Designing a minibinder against a Streptomyces sensor histidine kinase

The target is a sensor histidine kinase from Streptomyces.

Target sequence: MSPGARLVDDAARDAEEALAQVREVTAALYPSVLRLRGLTAALTALAEQWPLPVAVVGNLRRRLPDAVEMHAYFLVRDALSRAVHGAGAGRVRVVAELGPDLVVTVADDGTAPGHGPEPALLAAVADRVAVLEGTLTVRHTPEEGTTVRAVIPVPH

Starting minibinder: LSEYRLRQAAARALRRALDDDDDPEVRRPVRRALRALEDGDEETYDDDGDYVVVSLERTPGGVIFAVIRDDDGDLIFIIVLP

A model of the two together, with the target as the first chain:
């Protein structure tokens, strides 16, 4: 293990602690809206409480299994938490679409050099996607910012 | 998984990702990382000496990422390995 890898591991630990604090605050608002009105409504409510402008677009035409809705909600919350940590993000767009799979996209406009996403800050997102047996990609460009995309299989 | 198998899984994942992304600022470094993974290297260079670094990283929860960074250390692309 190189010295640089140790510094990355230390920074990852500090970032995870900060993300845990954000998750605890948003968990205190555990969304009865999610249980009562489904994923799109819950994401819209979350967006209204977020410290950055967040636009939510959803075309979910039915309720999803409880576990899918729960993990999808919290993976978005965790991706939004990462966006707040990144310098230069002014707004975020969340898209949740149901086709053969549930596709969830969280895109921010943070384009500042040196402030792209770190894998440690995405660990919680990755864990939730893995629980749902989904796939996760993250891309960053200086022109568009960071996009986190989860593709989640959904039973019929 | 052995490191060889992990690198092959990462290469397969990056090849699929190239099919889904048309942005040359993403495609170019992903292609370089893919070549490095297939050749057993960690970095490649373009014509002006800029390079990308591909690494396999593991979370405390056991999730493995293929991570591509540019020569400034900025993240360009992550894909989670199955």
């Amino acid at each position: 293990m190189s010295p640089g890898a140790r510094l990355v591991d230390d920074a990852a630990r500090d970032a995870e602690e900060a993300l845990a604090q954000v998750r605890e605050v948003t968990a205190a608002l555990y969304p009865s809206v999610l249980r009562l009105r489904g994923l799109t409504a819950a994401l819209t409510a979350l967006a209204e409480q977020w410290p950055l402008p967040v636009a939510v677009v959803g075309n979910l035409r039915r309720r999803l299994p409880d576990a899918v809705e729960m993990h999808a909600y919290f993976l978005v919350r965790d991706a939004l938490s990462r966006a707040v940590h990144g310098a230069g993000a002014g707004r975020v767009r969340v898209v949740a679409e149901l086709g053969p799979d549930l596709v969830v996209t969280v895109a921010d406009d943070g384009t500042a050099p040196g402030h792209g996403p770190e894998p440690a800050l995405l660990a919680a997102v990755a864990d939730r996607v893995a629980v749902l047996e989904g796939t996760l990609t993250v891309r960053h460009t200086p022109e568009e910012g960071t996009t986190v995309r989860a593709v989640i299989p959904v039973p019929h | 998984l052995s490191e060889y198998r992990l690198r092959q899984a990462a290469a397969r994942a990056l090849r699929r990702a190239l099919d889904d992304d048309d942005d040359p600022e993403v495609r170019r470094p992903v292609r370089r990382a893919l070549r490095a993974l297939e050749d057993g290297d960690e970095e490649t260079y373009d014509d002006d000496g800029d390079y990308v670094v591909v690494s396999l990283e593991r979370t405390p929860g056991g999730v493995i990422f293929a991570v591509i960074r540019d020569d400034d250390g900025d993240l360009i692309f992550i894909i989670v390995l199955p």

All structures here are models, and the effects on binding are computed estimates that no experiment has checked.

1. The binder takes Thr59 to Gly and Phe65 to Tyr. Thr59 rests against the target's Ala123, and Phe65 against Pro119 and Ala126 (residues numbered above 100 are always the target's). With these edits, affinity will probably decrease. The mutant cannot be placed reliably. A glycine loosening its strand or a hydroxyl entering a nonpolar contact could each be responsible.

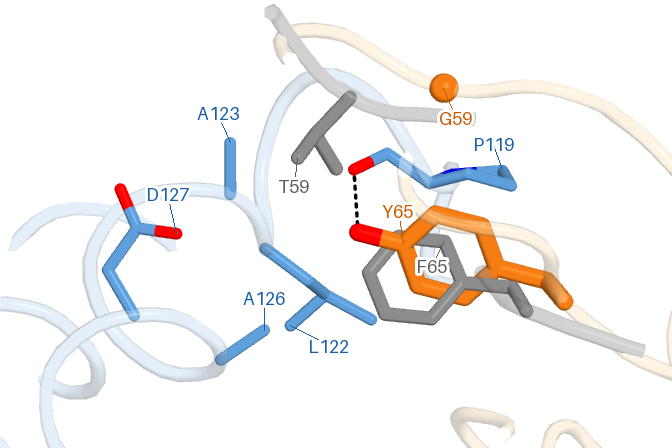
Phe65 to Tyr and Thr59 to Gly near the target's Pro119, Ala123 and Ala126, with old side chains gray, new ones orange and target residues blue. In every panel, a dashed line is a polar contact in that particular model; the text goes by what most predictions agree on, which may be fewer bonds.

2. This mutant combines Pro60 to Glu, Val67 to Ile, Leu75 to Met and Ile78 to Thr. Pro60 has no lasting contact, but the others all touch the target's Pro119. Leu75 also meets Pro117, and Ile78 touches Val138 and pairs with its backbone. The set makes for a worse predicted binder, with an uncertain pose. A polar threonine among nonpolar neighbors is one suspect.

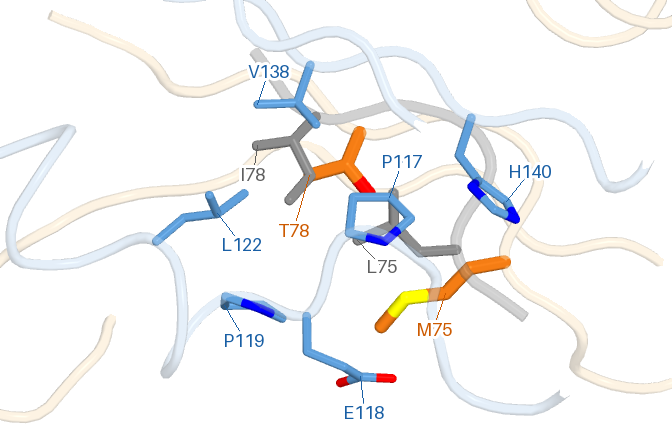
Ile78 to Thr and Leu75 to Met beside the target's Pro117, Pro119 and Val138.

3. Asp74 to Glu lengthens a binder loop residue that hydrogen bonds to the backbone of the target's Gly114. The modeled interaction keeps about the strength of the parent sequence, which stays in place. Glu74 retains the bond and also leans on Gly114, so either length of acid seems to serve.

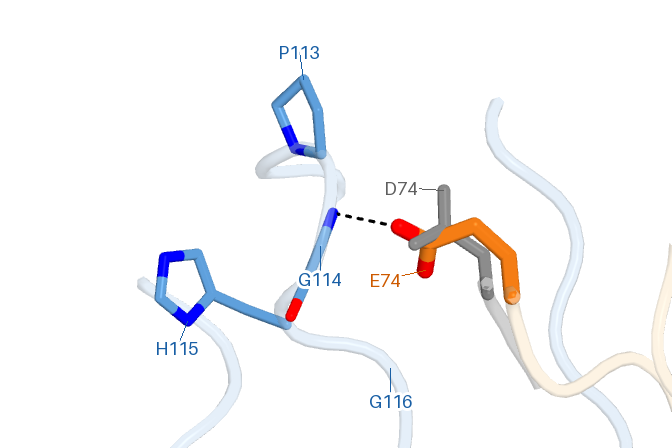
Asp74 to Glu beside the target's Gly114 and His115.

4. Val63 to Ile enlarges a strand residue lying against the target's helix at Ala126. This has no appreciable effect on predicted binding and is not kept. Ile63 only grazes Ala126, Asp127 and Ala130, while the binder's Val67 leaves Pro119. The extra carbon apparently buys no closer fit.

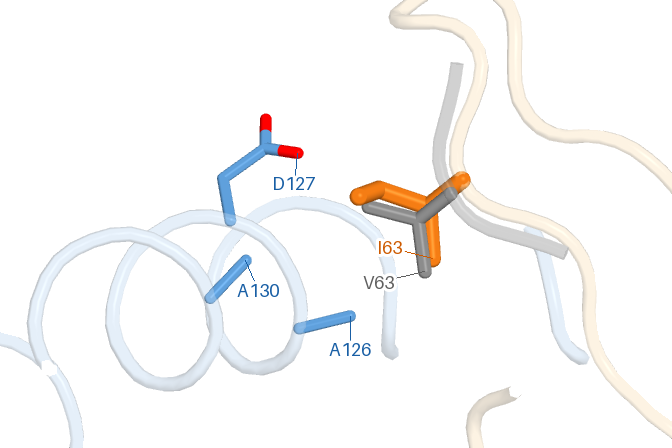
Val63 to Ile facing the target's Ala126, Asp127 and Ala130.

5. Here the edits are Glu57 to Asp, Pro60 to Asn, Phe65 to Ile and Ile76 to Arg. Glu57 brushes the target's Pro119, Pro60 makes no stable contact, Phe65 covers Pro119 and Ala126, and Ile76 pairs backbones with His140. Together they are expected to weaken binding greatly. No dependable pose emerges. Losing the ring or putting a charge on the pairing strand might explain it.

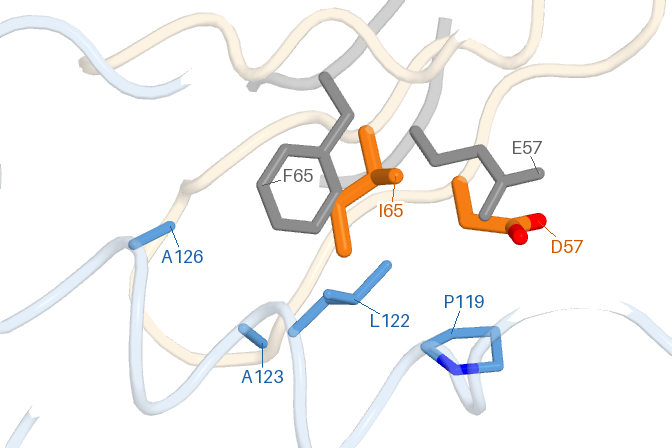
Phe65 to Ile and Glu57 to Asp near the target's Pro119 and Ala126.

6. This mutant carries Glu57 to Val, Phe65 to Tyr, Leu75 to Phe and Ile78 to Leu. All the old residues lie around the target's Pro119, with Phe65 also on Ala126, Leu75 on Pro117 and Ile78 on Val138. The combination makes predicted binding weaker and leaves the pose unsettled. Tyr65 is shared with mutant 1, which casts suspicion on it without isolating it.

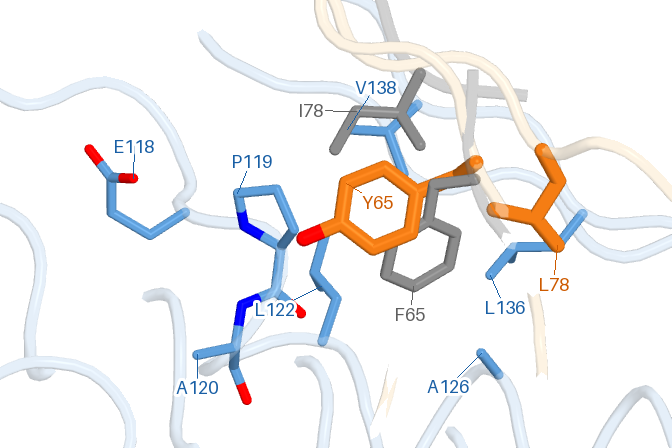
Ile78 to Leu and Phe65 to Tyr, overlaid on the parent's pose near the target's Pro119, Ala126 and Val138.

7. Asp21 to Glu extends a binder loop residue that forms a salt bridge with the target's Arg139. With this edit, affinity will probably increase, and the mutant becomes the parent sequence. Glu21 keeps the bridge and also lies against the arginine. The added methylene likely lets the charges meet more comfortably.

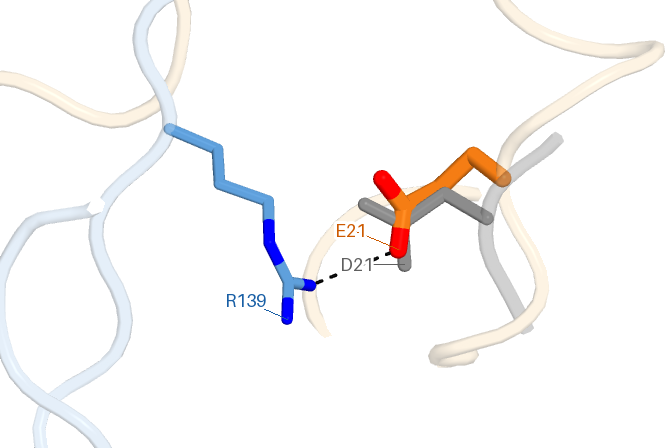
Asp21 to Glu next to the target's Arg139.

8. Leu75 to Phe comes with Val80 to Leu. In the current parent, Leu75 touches the target's Pro117, while Val80 touches Leu136 and pairs with its backbone. The pair makes for a much better predicted binder, and both are carried forward. Leu80 keeps its Leu136 contacts and reaches Val129 on the helix, plausibly filling nonpolar space that valine cannot. Phe75 only skims His140 and Thr141. The binder's Ile78 gains Pro117, and Glu21 loses its close packing with Arg139. Neither edit can take sole credit.

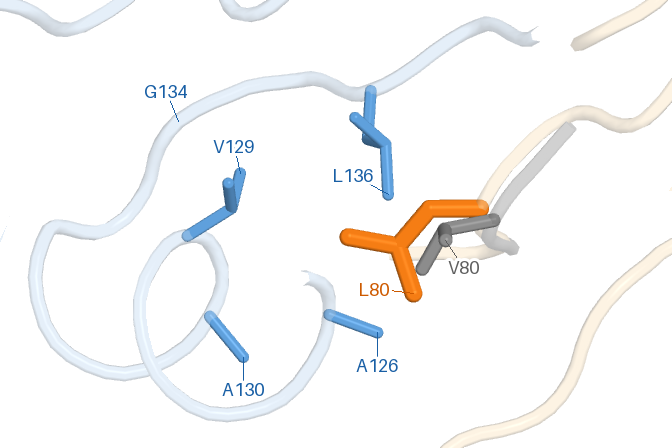
Val80 to Leu among the target's Ala126, Val129, Ala130 and Leu136.

9. Ile79 to Thr alters a residue on the binder's pairing strand that sits against the target's Thr137. The modeled interaction loses strength against the parent sequence. The pose shifts: Thr79 now touches Ala126 and Leu136 and hydrogen bonds to the Leu136 backbone. The binder's Thr59 and Gly61 gain bonds to Asp127, but Phe65 leaves Pro119 and Ala126, and Ile76 unpairs from His140. Isoleucine seems to help hold the strands in register.

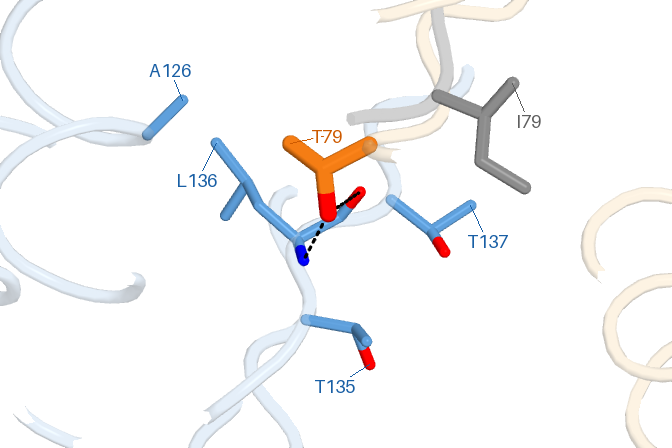
Ile79 to Thr near the target's Ala126, Leu136 and Thr137.

10. The next edits are Phe65 to Ile, Ile76 to Ser, Phe77 to Asn and Ile78 to Val. Phe65 touches the target's Pro119, Leu122 and Ala126. Binder residues 76 to 78 cover Gly116, Pro117, Pro119 and Thr137 through Arg139, pairing backbones with His140 and Val138. The set sharply weakens predicted binding, and no trustworthy pose remains. Every replacement is smaller or more polar, so lost hydrophobic surface is a likely cause.

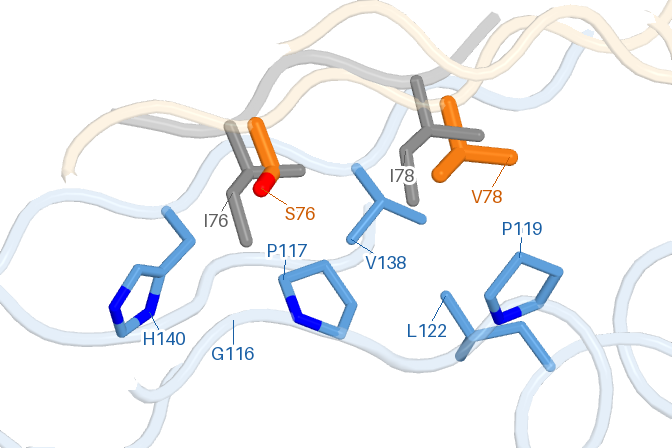
Ile78 to Val and Ile76 to Ser near the target's Pro117, Val138 and His140.

11. Phe75 to Tyr is paired with Leu80 to Gln. Phe75 lightly touches the target's His140 and Thr141, and Leu80 sits against Val129 and Leu136. These edits are expected to weaken binding. Tyr75 lies along Gly116 through Pro119. Gln80 stays paired with Leu136 and hydrogen bonds to the Ala126 backbone, but gives up Val129. The binder's Glu21 regains packing with Arg139, while Ile78 loses its packing with Val138. An amide may suit this greasy spot poorly, though Tyr75 could share the blame.

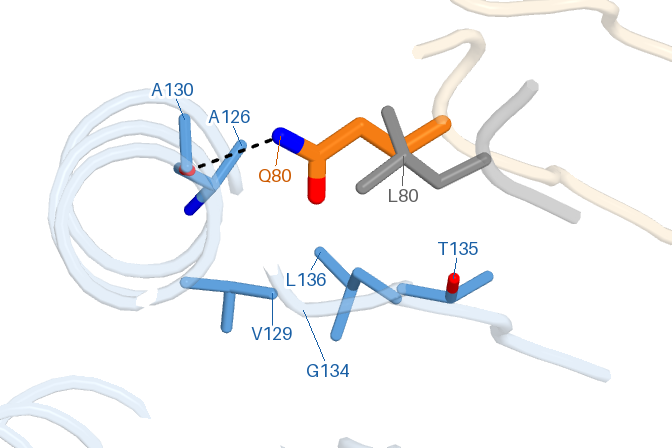
Leu80 to Gln among the target's Ala126, Val129 and Leu136.

12. This mutant has Asp23 to Glu and Glu57 to Gln. Asp23 forms a salt bridge with the target's Arg139 but sits near the like-charged Glu144, and Glu57 grazes Pro119. The edits make predicted binding essentially no different and are dropped. Glu23 loses the bridge and remains near Glu144, while Gln57 settles onto Pro119. The binder's Thr59 gains a bond to Asp127, Val63 gains Ala130 and Ile78 loses Pro117. Gains and losses may simply cancel.

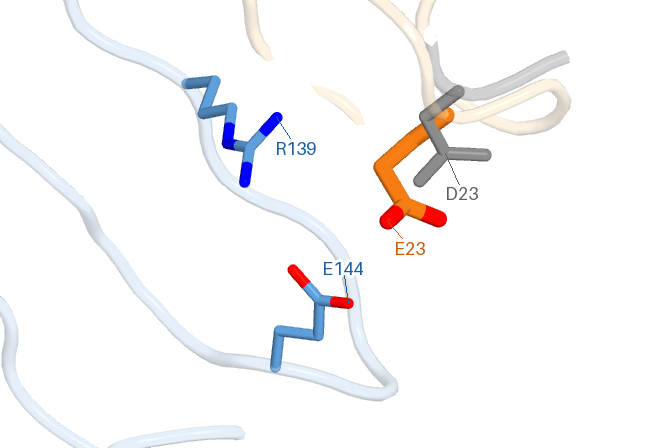
Asp23 to Glu near the target's Arg139 and Glu144.

13. Glu21 to Asp is combined with Ile76 to Gln. Glu21 bridges to the target's Arg139, and Ile76 rests on Gly116 and Pro117 while pairing with His140. With these edits, affinity will probably fall steeply. The model finds no secure placement. Reversing the gain of mutant 7 may contribute, but earlier designs dock with Asp21, which points toward Gln76.

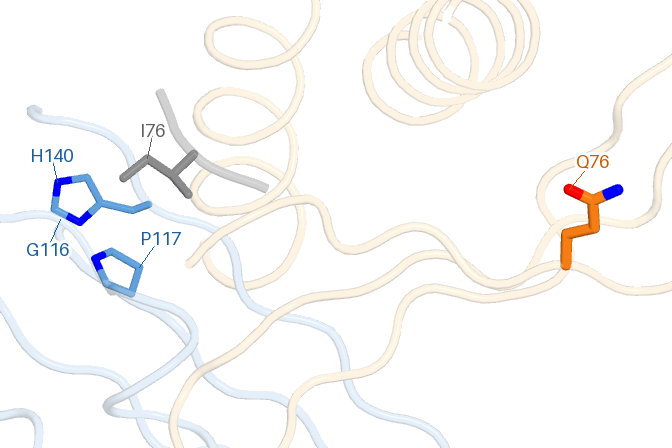
Ile76 to Gln, overlaid on the parent's pose by the target's Gly116, Pro117 and His140.

14. Asp74 to Gln accompanies Ile76 to His. Asp74 now touches the target's Pro142, and Ile76 contacts Gly116, Pro117 and His140. This makes for a far worse predicted binder, again without a reliable pose. Arg, Ser, Gln and His at position 76 all appear in large losses, though never alone. Backbone bonds need no particular side chain, so isoleucine's packing and its preference for strands may be what matters.

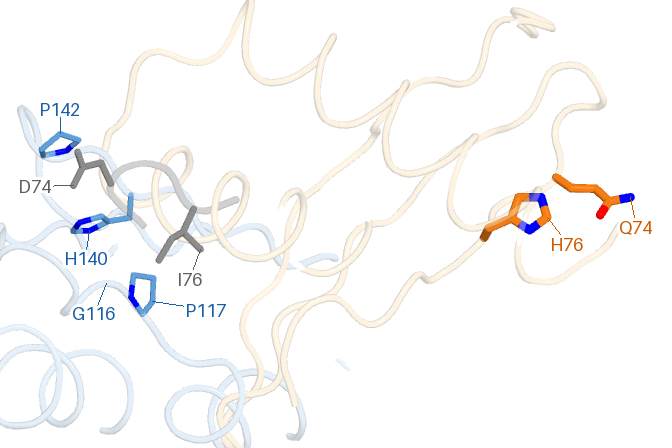
Ile76 to His and Asp74 to Gln, overlaid on the parent's pose by the target's Pro117, His140 and Pro142.

15. Ile78 to Leu moves the branch point of a side chain touching the target's Pro117, Pro119 and Val138. The modeled interaction gains strength over the parent sequence, and the edit is kept. Leu78 trades the prolines for Leu122 and Leu136, retaining its packing and pairing with Val138. The binder's Phe75 now lies across Val138, Arg139 and His140. Leucine appears to fit better between the target's helix and strand. Mutant 6 also carried it, so that loss probably reflects the other edits or the earlier background.

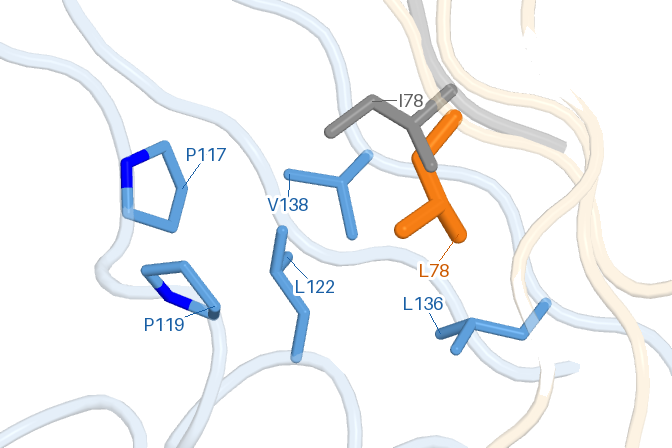
Ile78 to Leu among the target's Leu122, Leu136 and Val138.

16. Thr59 to Ser removes a methyl from a binder residue that touches the target's Ala123 and Asp127 and hydrogen bonds to the latter. This has little or no effect on predicted binding, so Thr59 stays. Ser59 keeps Ala123 and the bond, suggesting the methyl is dispensable. The binder's Val63 takes over the Ala126 contact from Phe65.

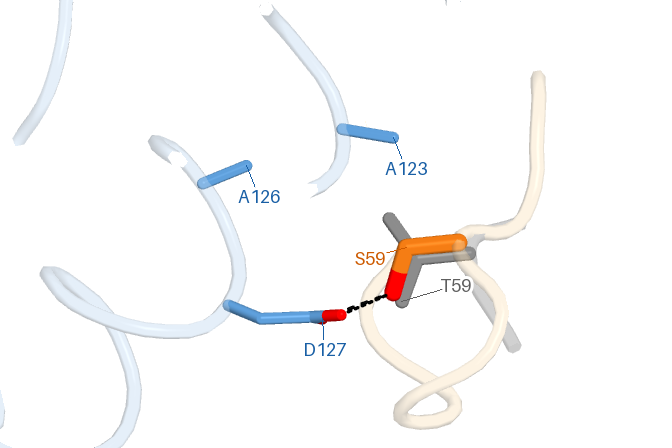
Thr59 to Ser beside the target's Ala123 and Asp127.

17. This mutant combines Arg16 to Ala, Asp23 to Asn, Gly61 to Leu and Val63 to Thr. Arg16 has no regular target contact, and Asp23 bridges to Arg139 while sitting near Glu144. Gly61 brushes Asp127, and Val63 touches Asp127 and Ala130. The set is expected to improve binding and is kept. Asn23 gives up the bridge but turns a likely repulsion with Glu144 into a hydrogen bond. Leu61 rests on Asp127, and Thr63 hydrogen bonds to it while touching Ala126 and Ala130. Ala16 stays off the interface. Better matching of the target's acids is a plausible reason, but no edit is isolated.

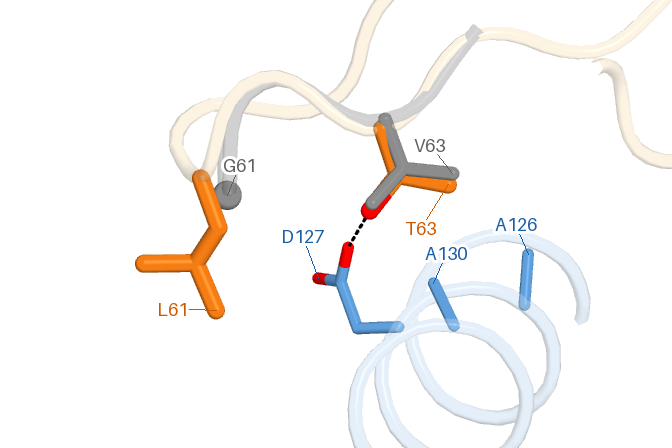
Val63 to Thr and Gly61 to Leu by the target's Ala126, Asp127 and Ala130.

Mutant 17 is the best design overall, with a confidently modeled interface and far better predicted binding than the start. It carries Ala16, Glu21, Asn23, Leu61, Thr63, Phe75, Leu78 and Leu80.

Final sequence: LSEYRLRQAAARALRAALDDEDNPEVRRPVRRALRALEDGDEETYDDDGDYVVVSLERTPLGTIFAVIRDDDGDFIFLILLP

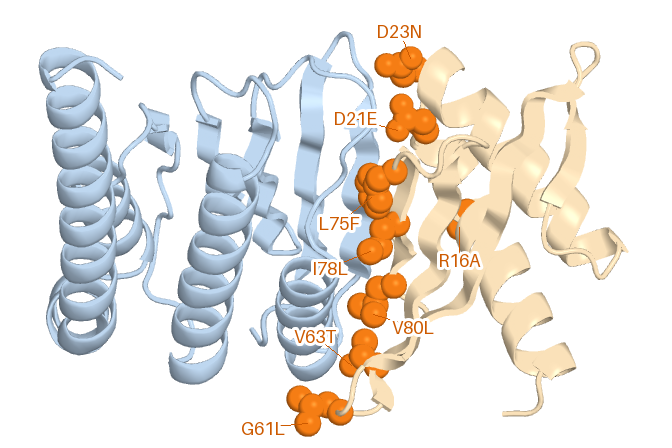
The final complex, with the target pale blue, the binder pale orange and side chains that differ from the start as orange spheres.

The predictions favor a hydrophobic binder strand whose positions 76, 78 and 80 pair with the backbone of the target's His140, Val138 and Leu136. Leucines at 78 and 80 reach toward the helix at Leu122 and Val129, while Phe77 and Ile79 cover Thr137. Phe75 spreads over the target's loop and strand, and Phe65 over Ala123 and Ala126.

Around this core, the models favor Glu21 for the target's Arg139, a neutral hydrogen bond donor at 23 for Glu144, and small hydroxyl side chains at 59 and 63 for Asp127, with Leu61 alongside. They argue against polar replacements along binder positions 76 to 80 and against changing Phe65, although among those edits only Ile79 to Thr is tested alone.